# Substitutions in a minibinder against a deazaflavin-dependent oxidoreductase

The target was a deazaflavin-dependent oxidoreductase (nitroreductase family) from Micrococcales.

Target sequence: MTETDDEVVAAFRAGRTPPGMHADRLLLLTTTGRRSGDRHTSPLMRLPLPDADHVVASANASPRHPQWFRNLQVDPLVHVEVLGEEYDAVAQVLTHDEHDSAWDWILQFAPFFAEHQAGVDRTIPVVRLDRARPGEPAQGAR

Starting binder sequence: MTLEEVEELYRFMLVQAEREYKQRRGPDGPGPDDPDEPPPTEADLEAELARIRARVERDVRRALQ

Predicted complex (target, then binder):
Amino acid sequence: MTETDDEVVAAFRAGRTPPGMHADRLLLLTTTGRRSGDRHTSPLMRLPLPDADHVVASANASPRHPQWFRNLQVDPLVHVEVLGEEYDAVAQVLTHDEHDSAWDWILQFAPFFAEHQAGVDRTIPVVRLDRARPGEPAQGAR
Amino acid sequence: MTLEEVEELYRFMLVQAEREYKQRRGPDGPGPDDPDEPPPTEADLEAELARIRARVERDVRRALQ
Repeated sequence: MTETDDEVVAAFRAGRTPPGMHADRLLLLTTTGRRSGDRHTSPLMRLPLPDADHVVASANASPRHPQWFRNLQVDPLVHVEVLGEEYDAVAQVLTHDEHDSAWDWILQFAPFFAEHQAGVDRTIPVVRLDRARPGEPAQGAR
Repeated sequence: MTLEEVEELYRFMLVQAEREYKQRRGPDGPGPDDPDEPPPTEADLEAELARIRARVERDVRRALQ
């Protein structure tokens, strides 16, 4: 509950650009906690590939996957907030050729991810956020 | 990366580190019986923040070249 009071999340939801960020590069991803069922909102870098928004499970080049990624592996129905809109999505963890194609695009947009990948033994996952049906309620976070 | 881009990246990294720490200590984090992923300690968070600071320092030097 207290994580939703984070200044970045609160500013973004109030229609303000958090200081030091580009609003069109910010995405709020809400996942369902894999044990509790509680909602967890994470501010992430938005990767706006032509087909859908993507997010990268780098966790700051951590050797472990981030908790939001582990949550969506159990329940792929997530809620997305970006500048000017919000939508429910089905999270798709990319594999093989889809991963590599998206990764190539992502490195042109955000080259620092190459150093993140070089620093960890795990393959850093890329998650495509496939929009659910238009008009679905934002309440999918539960 | 420009200096502005470095600052933006590291703001994202700091927020994520704090949220990940809180989630990993909560009911959806590693369980007490998880031998492969023990719950994090405050020392683990401090180590993560130190790693982030080191990356910031490097990226700032590169942006100023």

All structures were predicted, and every judgment of binding came from scoring their interfaces, not from measurement.

## V15R/E20I

The V15R/E20I mutant ranked far worse than the starting sequence and could not be placed reliably on the target. Binder Val15 had rested against target Pro43, while Glu20 had met target Pro66 and Gln67, hydrogen bonding to the latter's backbone. A bulky arginine or the loss of that bond could have been responsible.

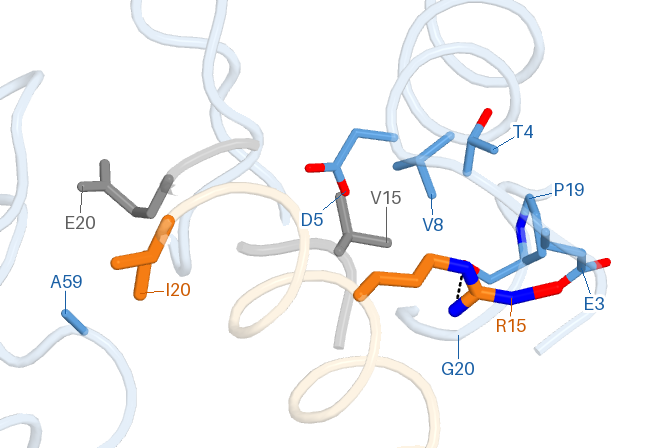
V15R/E20I near target Asp5, Val8 and Ala59, with old side chains in gray, new ones in orange and target residues in blue. Here and below, any dashes link polar atoms that lie close in one sampled model; the description keeps to bonds found in a majority of the models.

## D28G

D28G greatly underperformed the parent sequence in silico, leaving its binding mode uncertain. Binder Asp28 had hydrogen bonded to the backbone of target Arg34, Arg35 and Ser36, and to the Ser36 and His40 side chains. Glycine removed the carboxylate and added flexibility, probably costing the binder's loop its anchor.

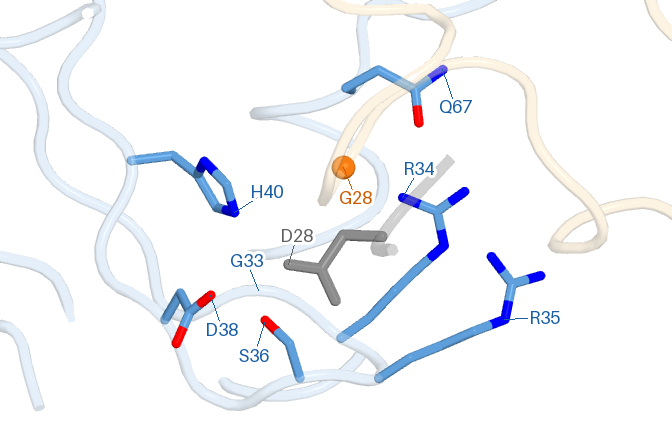
D28G laid onto the earlier design's pose, beside target Arg34, Arg35, Ser36 and His40.

## L9A/R19S

L9A/R19S was superior by the score and became the parent sequence. Binder Ala9 kept leucine's contact with target Phe112. Ser19 gave up arginine's contacts with target Pro43 and the Thr41 backbone and lay against Asp5, while the binder's loop gained backbone hydrogen bonds to target Arg34 and Arg35. Smaller side chains may have let the helix settle better, although neither substitution was tested alone.

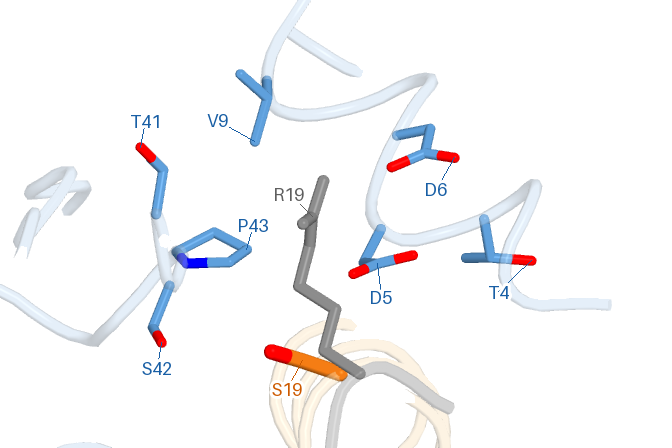
R19S with target Asp5, Thr41 and Pro43.

## E7D/E20Y

E7D/E20Y ranked level with the parent sequence, which was retained. Binder position 7 only grazed target Gly20 with either acid. Tyr20 lost glutamate's hydrogen bond to target Gln67 but lay against Ala59, Ser62, Arg64 and Pro66. That bond thus appeared dispensable, perhaps because the ring offered broader packing in exchange.

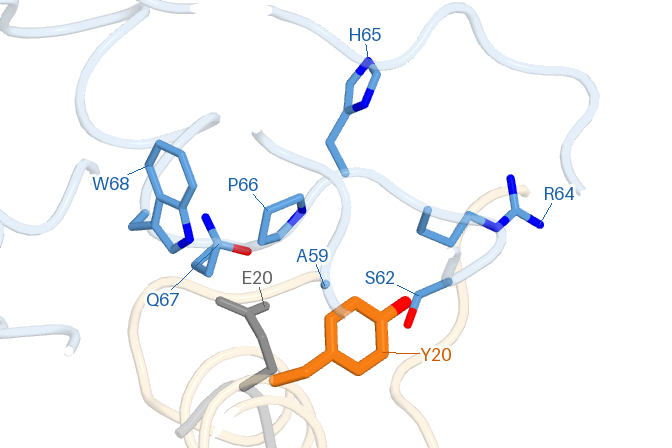
E20Y with target Ala59, Ser62, Arg64, Pro66 and Gln67.

## R11F/M13L

R11F/M13L was predicted to destabilize the complex and was dropped. Binder Phe11 spread across target Thr4, Val8 and Pro19 through Met21, but could not donate arginine's hydrogen bond to the Pro19 backbone. Leu13 touched target Asn60 and His116, without the backbone hydrogen bond that Met13 had made to Asn60. The added nonpolar contact apparently did not offset the polar losses, which included a salt bridge from binder Asp34 to target Arg35.

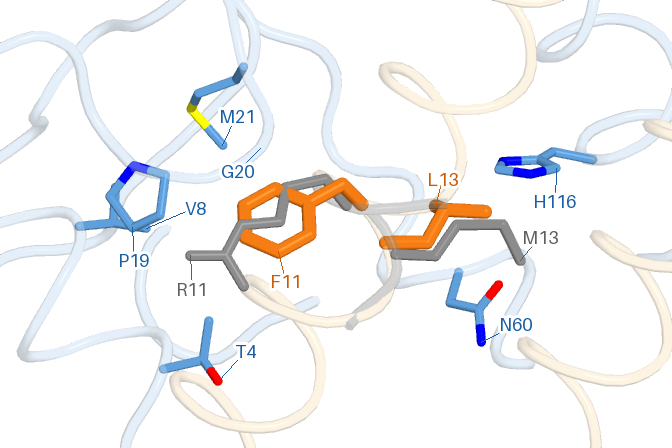
R11F/M13L with target Val8, Pro19, Met21, Asn60 and His116.

## F12L/E37Q

The score did not separate F12L/E37Q from the parent sequence, which stayed in place. Binder Leu12 kept phenylalanine's contacts with target Met21, Leu26, Leu44 and Met45 and added Pro43, suggesting that this hydrophobic patch did not require a ring. Gln37 still touched target Arg64, having lost glutamate's salt bridges to Arg64 and Arg70 at no evident net cost.

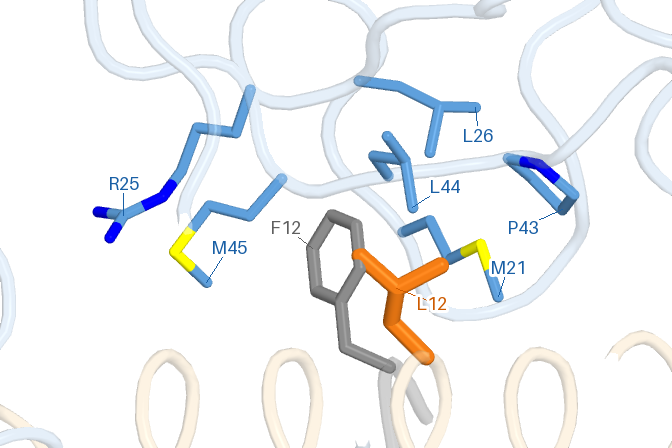
F12L with target Met21, Leu26, Pro43, Leu44 and Met45.

## D28N/P30E

D28N/P30E ranked worse and was not kept. Binder Asn28 lost aspartate's hydrogen bonds and only brushed target Asp38 and His40. Glu30, replacing a proline at the edge of the interface, took over the bonds to target His40 and the Arg34 to Ser36 segment. This site seemed to favor a carboxylate, but the rearrangement cost binder Pro27 its contacts with target Arg35 and Ser36.

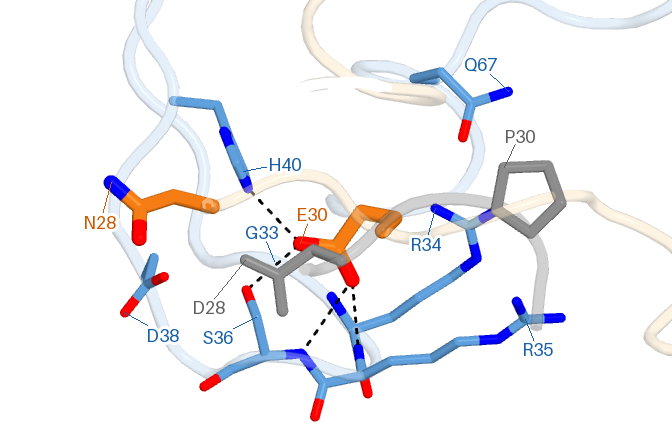
D28N/P30E with the old binder laid onto the new pose, beside target Arg34, Arg35, Ser36 and His40.

## V15S

V15S performed about as well as the parent sequence in silico and was not adopted. Binder Val15 had touched target Asp5, Val8 and Pro43, whereas serine reached only Asp5. Valine's nonpolar contacts therefore seemed to contribute little.

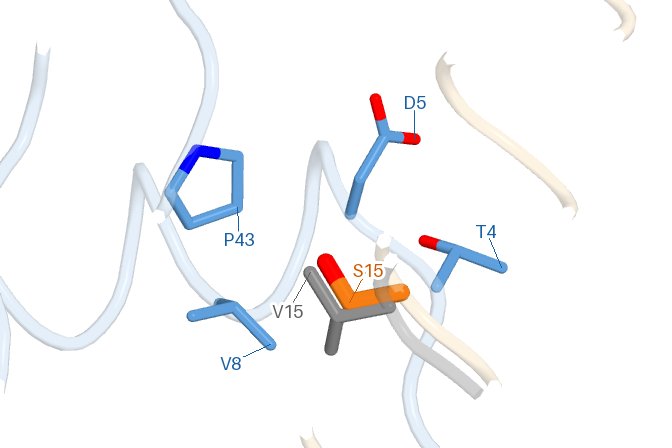
V15S with target Asp5, Val8 and Pro43.

## D59Y

D59Y outperformed the parent sequence in silico and replaced it. Binder Asp59, on the second helix, had made no lasting contact with the target. Tyrosine lay against target Phe112 and Glu115 and hydrogen bonded to the latter. A neutral ring with a hydrogen bond donor plausibly suited this aromatic and acidic surface better than a short, negatively charged side chain.

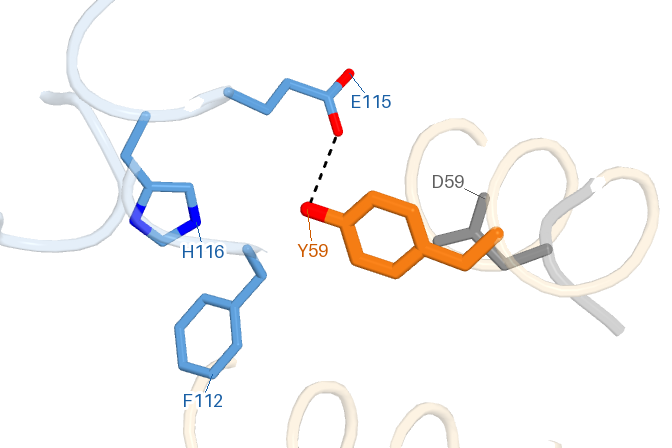
D59Y with target Phe112, Glu115 and His116.

## F12Y/L49I

F12Y/L49I was inferior by the score and was set aside. Binder Tyr12 kept contact with target Leu44 and Met45 but lost Met21 and Leu26, possibly because its hydroxyl was poorly accommodated among nonpolar side chains. Ile49, on the second helix, lost leucine's contact with target Met1, which may also have contributed.

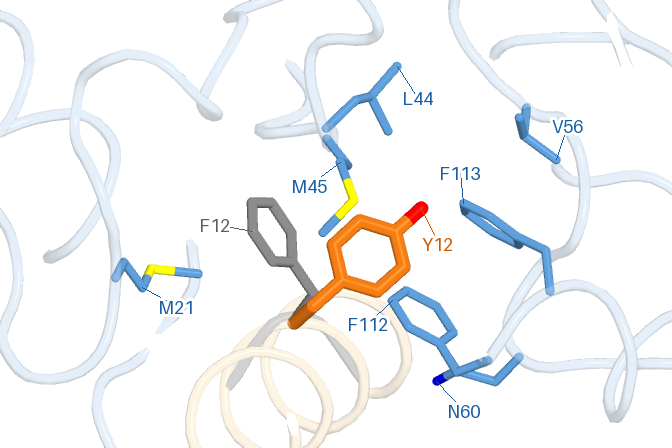
F12Y with target Met21, Leu44, Met45 and Phe112.

## A17L/R55K

A17L/R55K ranked far worse, so the parent sequence stood. Binder position 17 made only marginal contact with target Asn60 before and after. Arg55 had hydrogen bonded to the backbone of target Asn60 and leaned on His116, whereas lysine merely skimmed Asn60. Binder Ala9 also parted from target Phe112. Leucine may have disturbed the binder's own packing, but the contacts did not fully explain so large a decline.

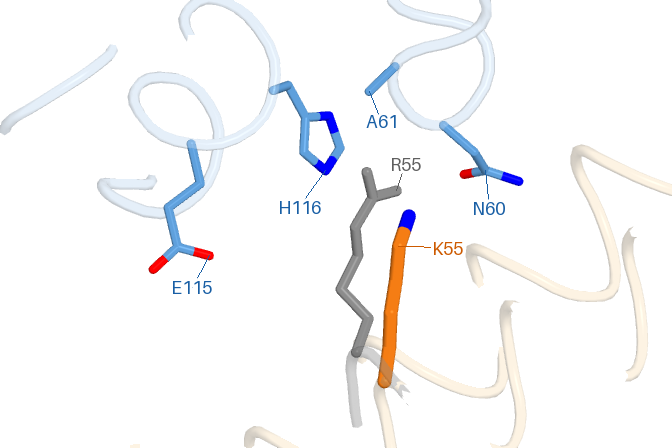
R55K with target Asn60, Ala61 and His116.

## D34H/R55M

D34H/R55M was predicted to stabilize the complex and became the parent sequence. Binder His34 gave up aspartate's salt bridges to target Arg34 and Arg35, and Met55 only brushed target Asn60, Ala61 and His116. The gains lay elsewhere: binder Arg51 now hydrogen bonded to the backbone of target Asn60, Pro30 bonded through its backbone to target Arg35, and Glu5 met target Pro111.

Arg55 was therefore replaceable. Arg51 may have compensated here as it had not in the lysine mutant, though the paired substitutions left the cause open.

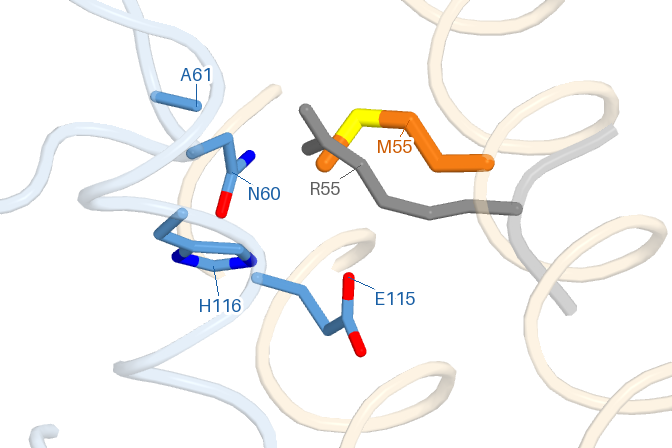
R55M with target Asn60, Ala61 and His116.

## V15A/Y59D

V15A/Y59D underperformed in silico and was discarded. Binder Ala15 preserved valine's contacts with target Asp5 and Pro43 and added Thr4. Asp59 replaced tyrosine's packing against target Glu115 with a nearby like charge. Since serine had been tolerated at position 15 and D59Y alone had helped, the reversion was the likelier cause.

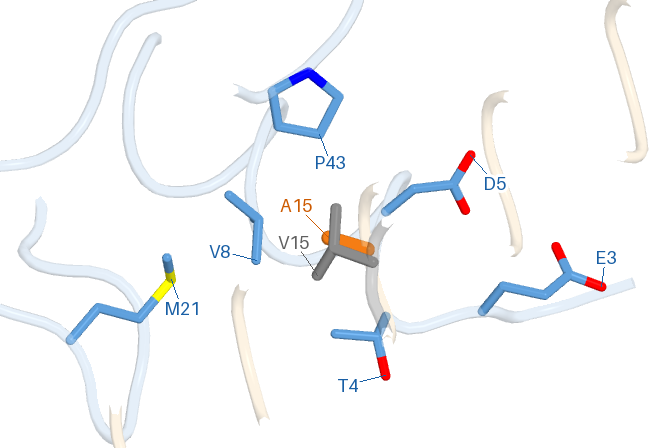
V15A with target Thr4, Asp5 and Pro43.

## V15L/P32S

V15L/P32S left the ranking essentially unchanged, and the parent sequence was kept. Binder Leu15 added target Val8 and Met21 to valine's contacts with Asp5 and Pro43, while loop position 32 had no stable target partner as either proline or serine. Packing at position 15 again appeared to matter little.

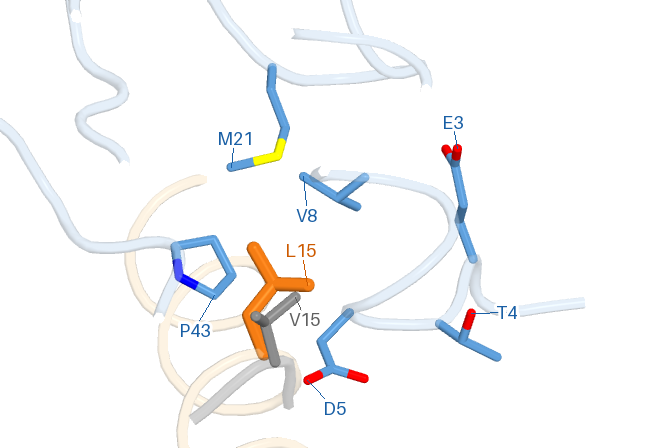
V15L with target Asp5, Val8, Met21 and Pro43.

## E5K/L14M

E5K/L14M was comparable by the score and was not carried forward. Binder Lys5 left glutamate's contact with target Pro111 and grazed Gln108 and Phe109, while Met14 loosened leucine's contact with target Thr2. Tolerance of a charge reversal and looser packing suggested that both positions were peripheral.

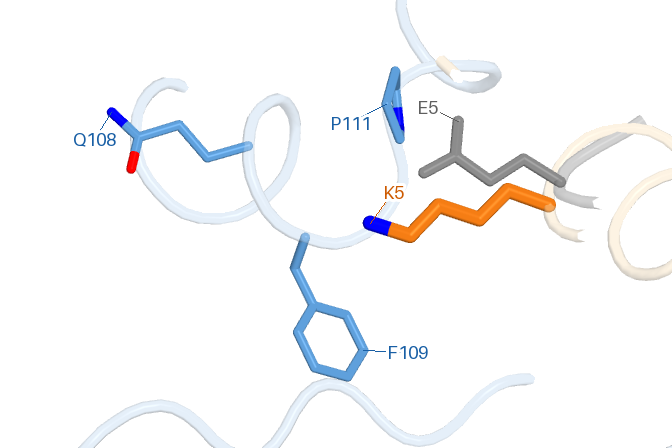
E5K with target Gln108, Phe109 and Pro111.

## F12Q/Q16Y

F12Q/Q16Y was inferior by the score and did not displace the parent sequence. Of the target residues that binder Phe12 had covered, Gln12 retained only Met21. Tyr16 exchanged glutamine's hydrogen bond to the backbone of target Pro43 for one to Met45, and lay against Pro43, Leu44 and Asn60. These gains probably could not offset a polar amide at the hydrophobic patch, although the effects were not separated.

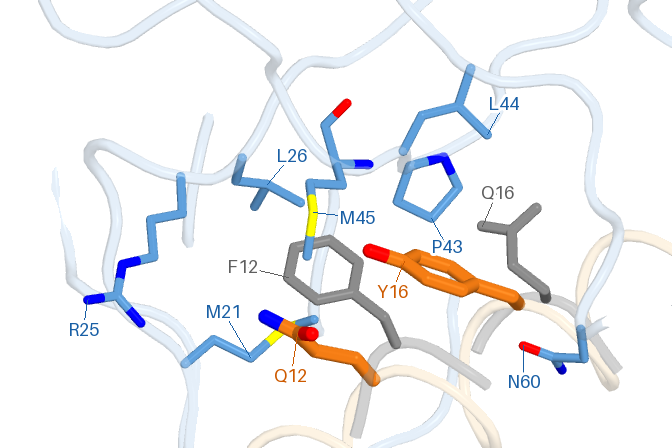
F12Q/Q16Y with target Met21, Leu26, Pro43, Leu44, Met45 and Asn60.

## The resulting design

The best design combined L9A, R19S, D34H, R55M and D59Y. It ranked far better than the starting sequence, and its interface was predicted with confidence.

Final binder sequence: MTLEEVEEAYRFMLVQAESEYKQRRGPDGPGPDHPDEPPPTEADLEAELARIRAMVERYVRRALQ

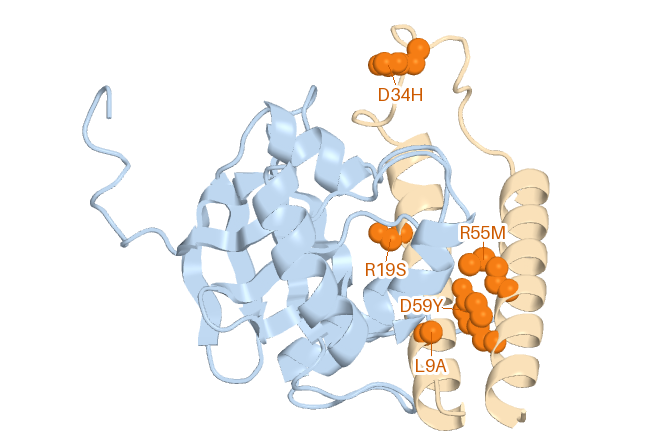
The whole final complex, with the target in pale blue, the binder in pale orange and side chains that differ from the start as orange spheres.

## What the target favored

The predictions favored an interface built on three binder positions. Asp28 supplied a short carboxylate to target His40 and the Arg34 to Ser36 segment; glycine there was very costly, and asparagine with a nearby glutamate did not match it. Position 12 suited a nonpolar side chain, phenylalanine or leucine, against target Met21, Leu26, Leu44 and Met45, whereas mutants bearing tyrosine or glutamine ranked worse. Position 59 favored tyrosine beside target Glu115, where aspartate was best avoided.

The predictions also favored Ala9 with Ser19, and His34 with Met55, each known only as a pair. Position 15 accepted serine, valine or leucine, but V15R/E20I and A17L/R55K were combinations to avoid, as was R11F/M13L to a lesser degree. Salt bridges from binder positions 34 and 37 appeared expendable, and extra contacts alone did not ensure stronger predicted binding.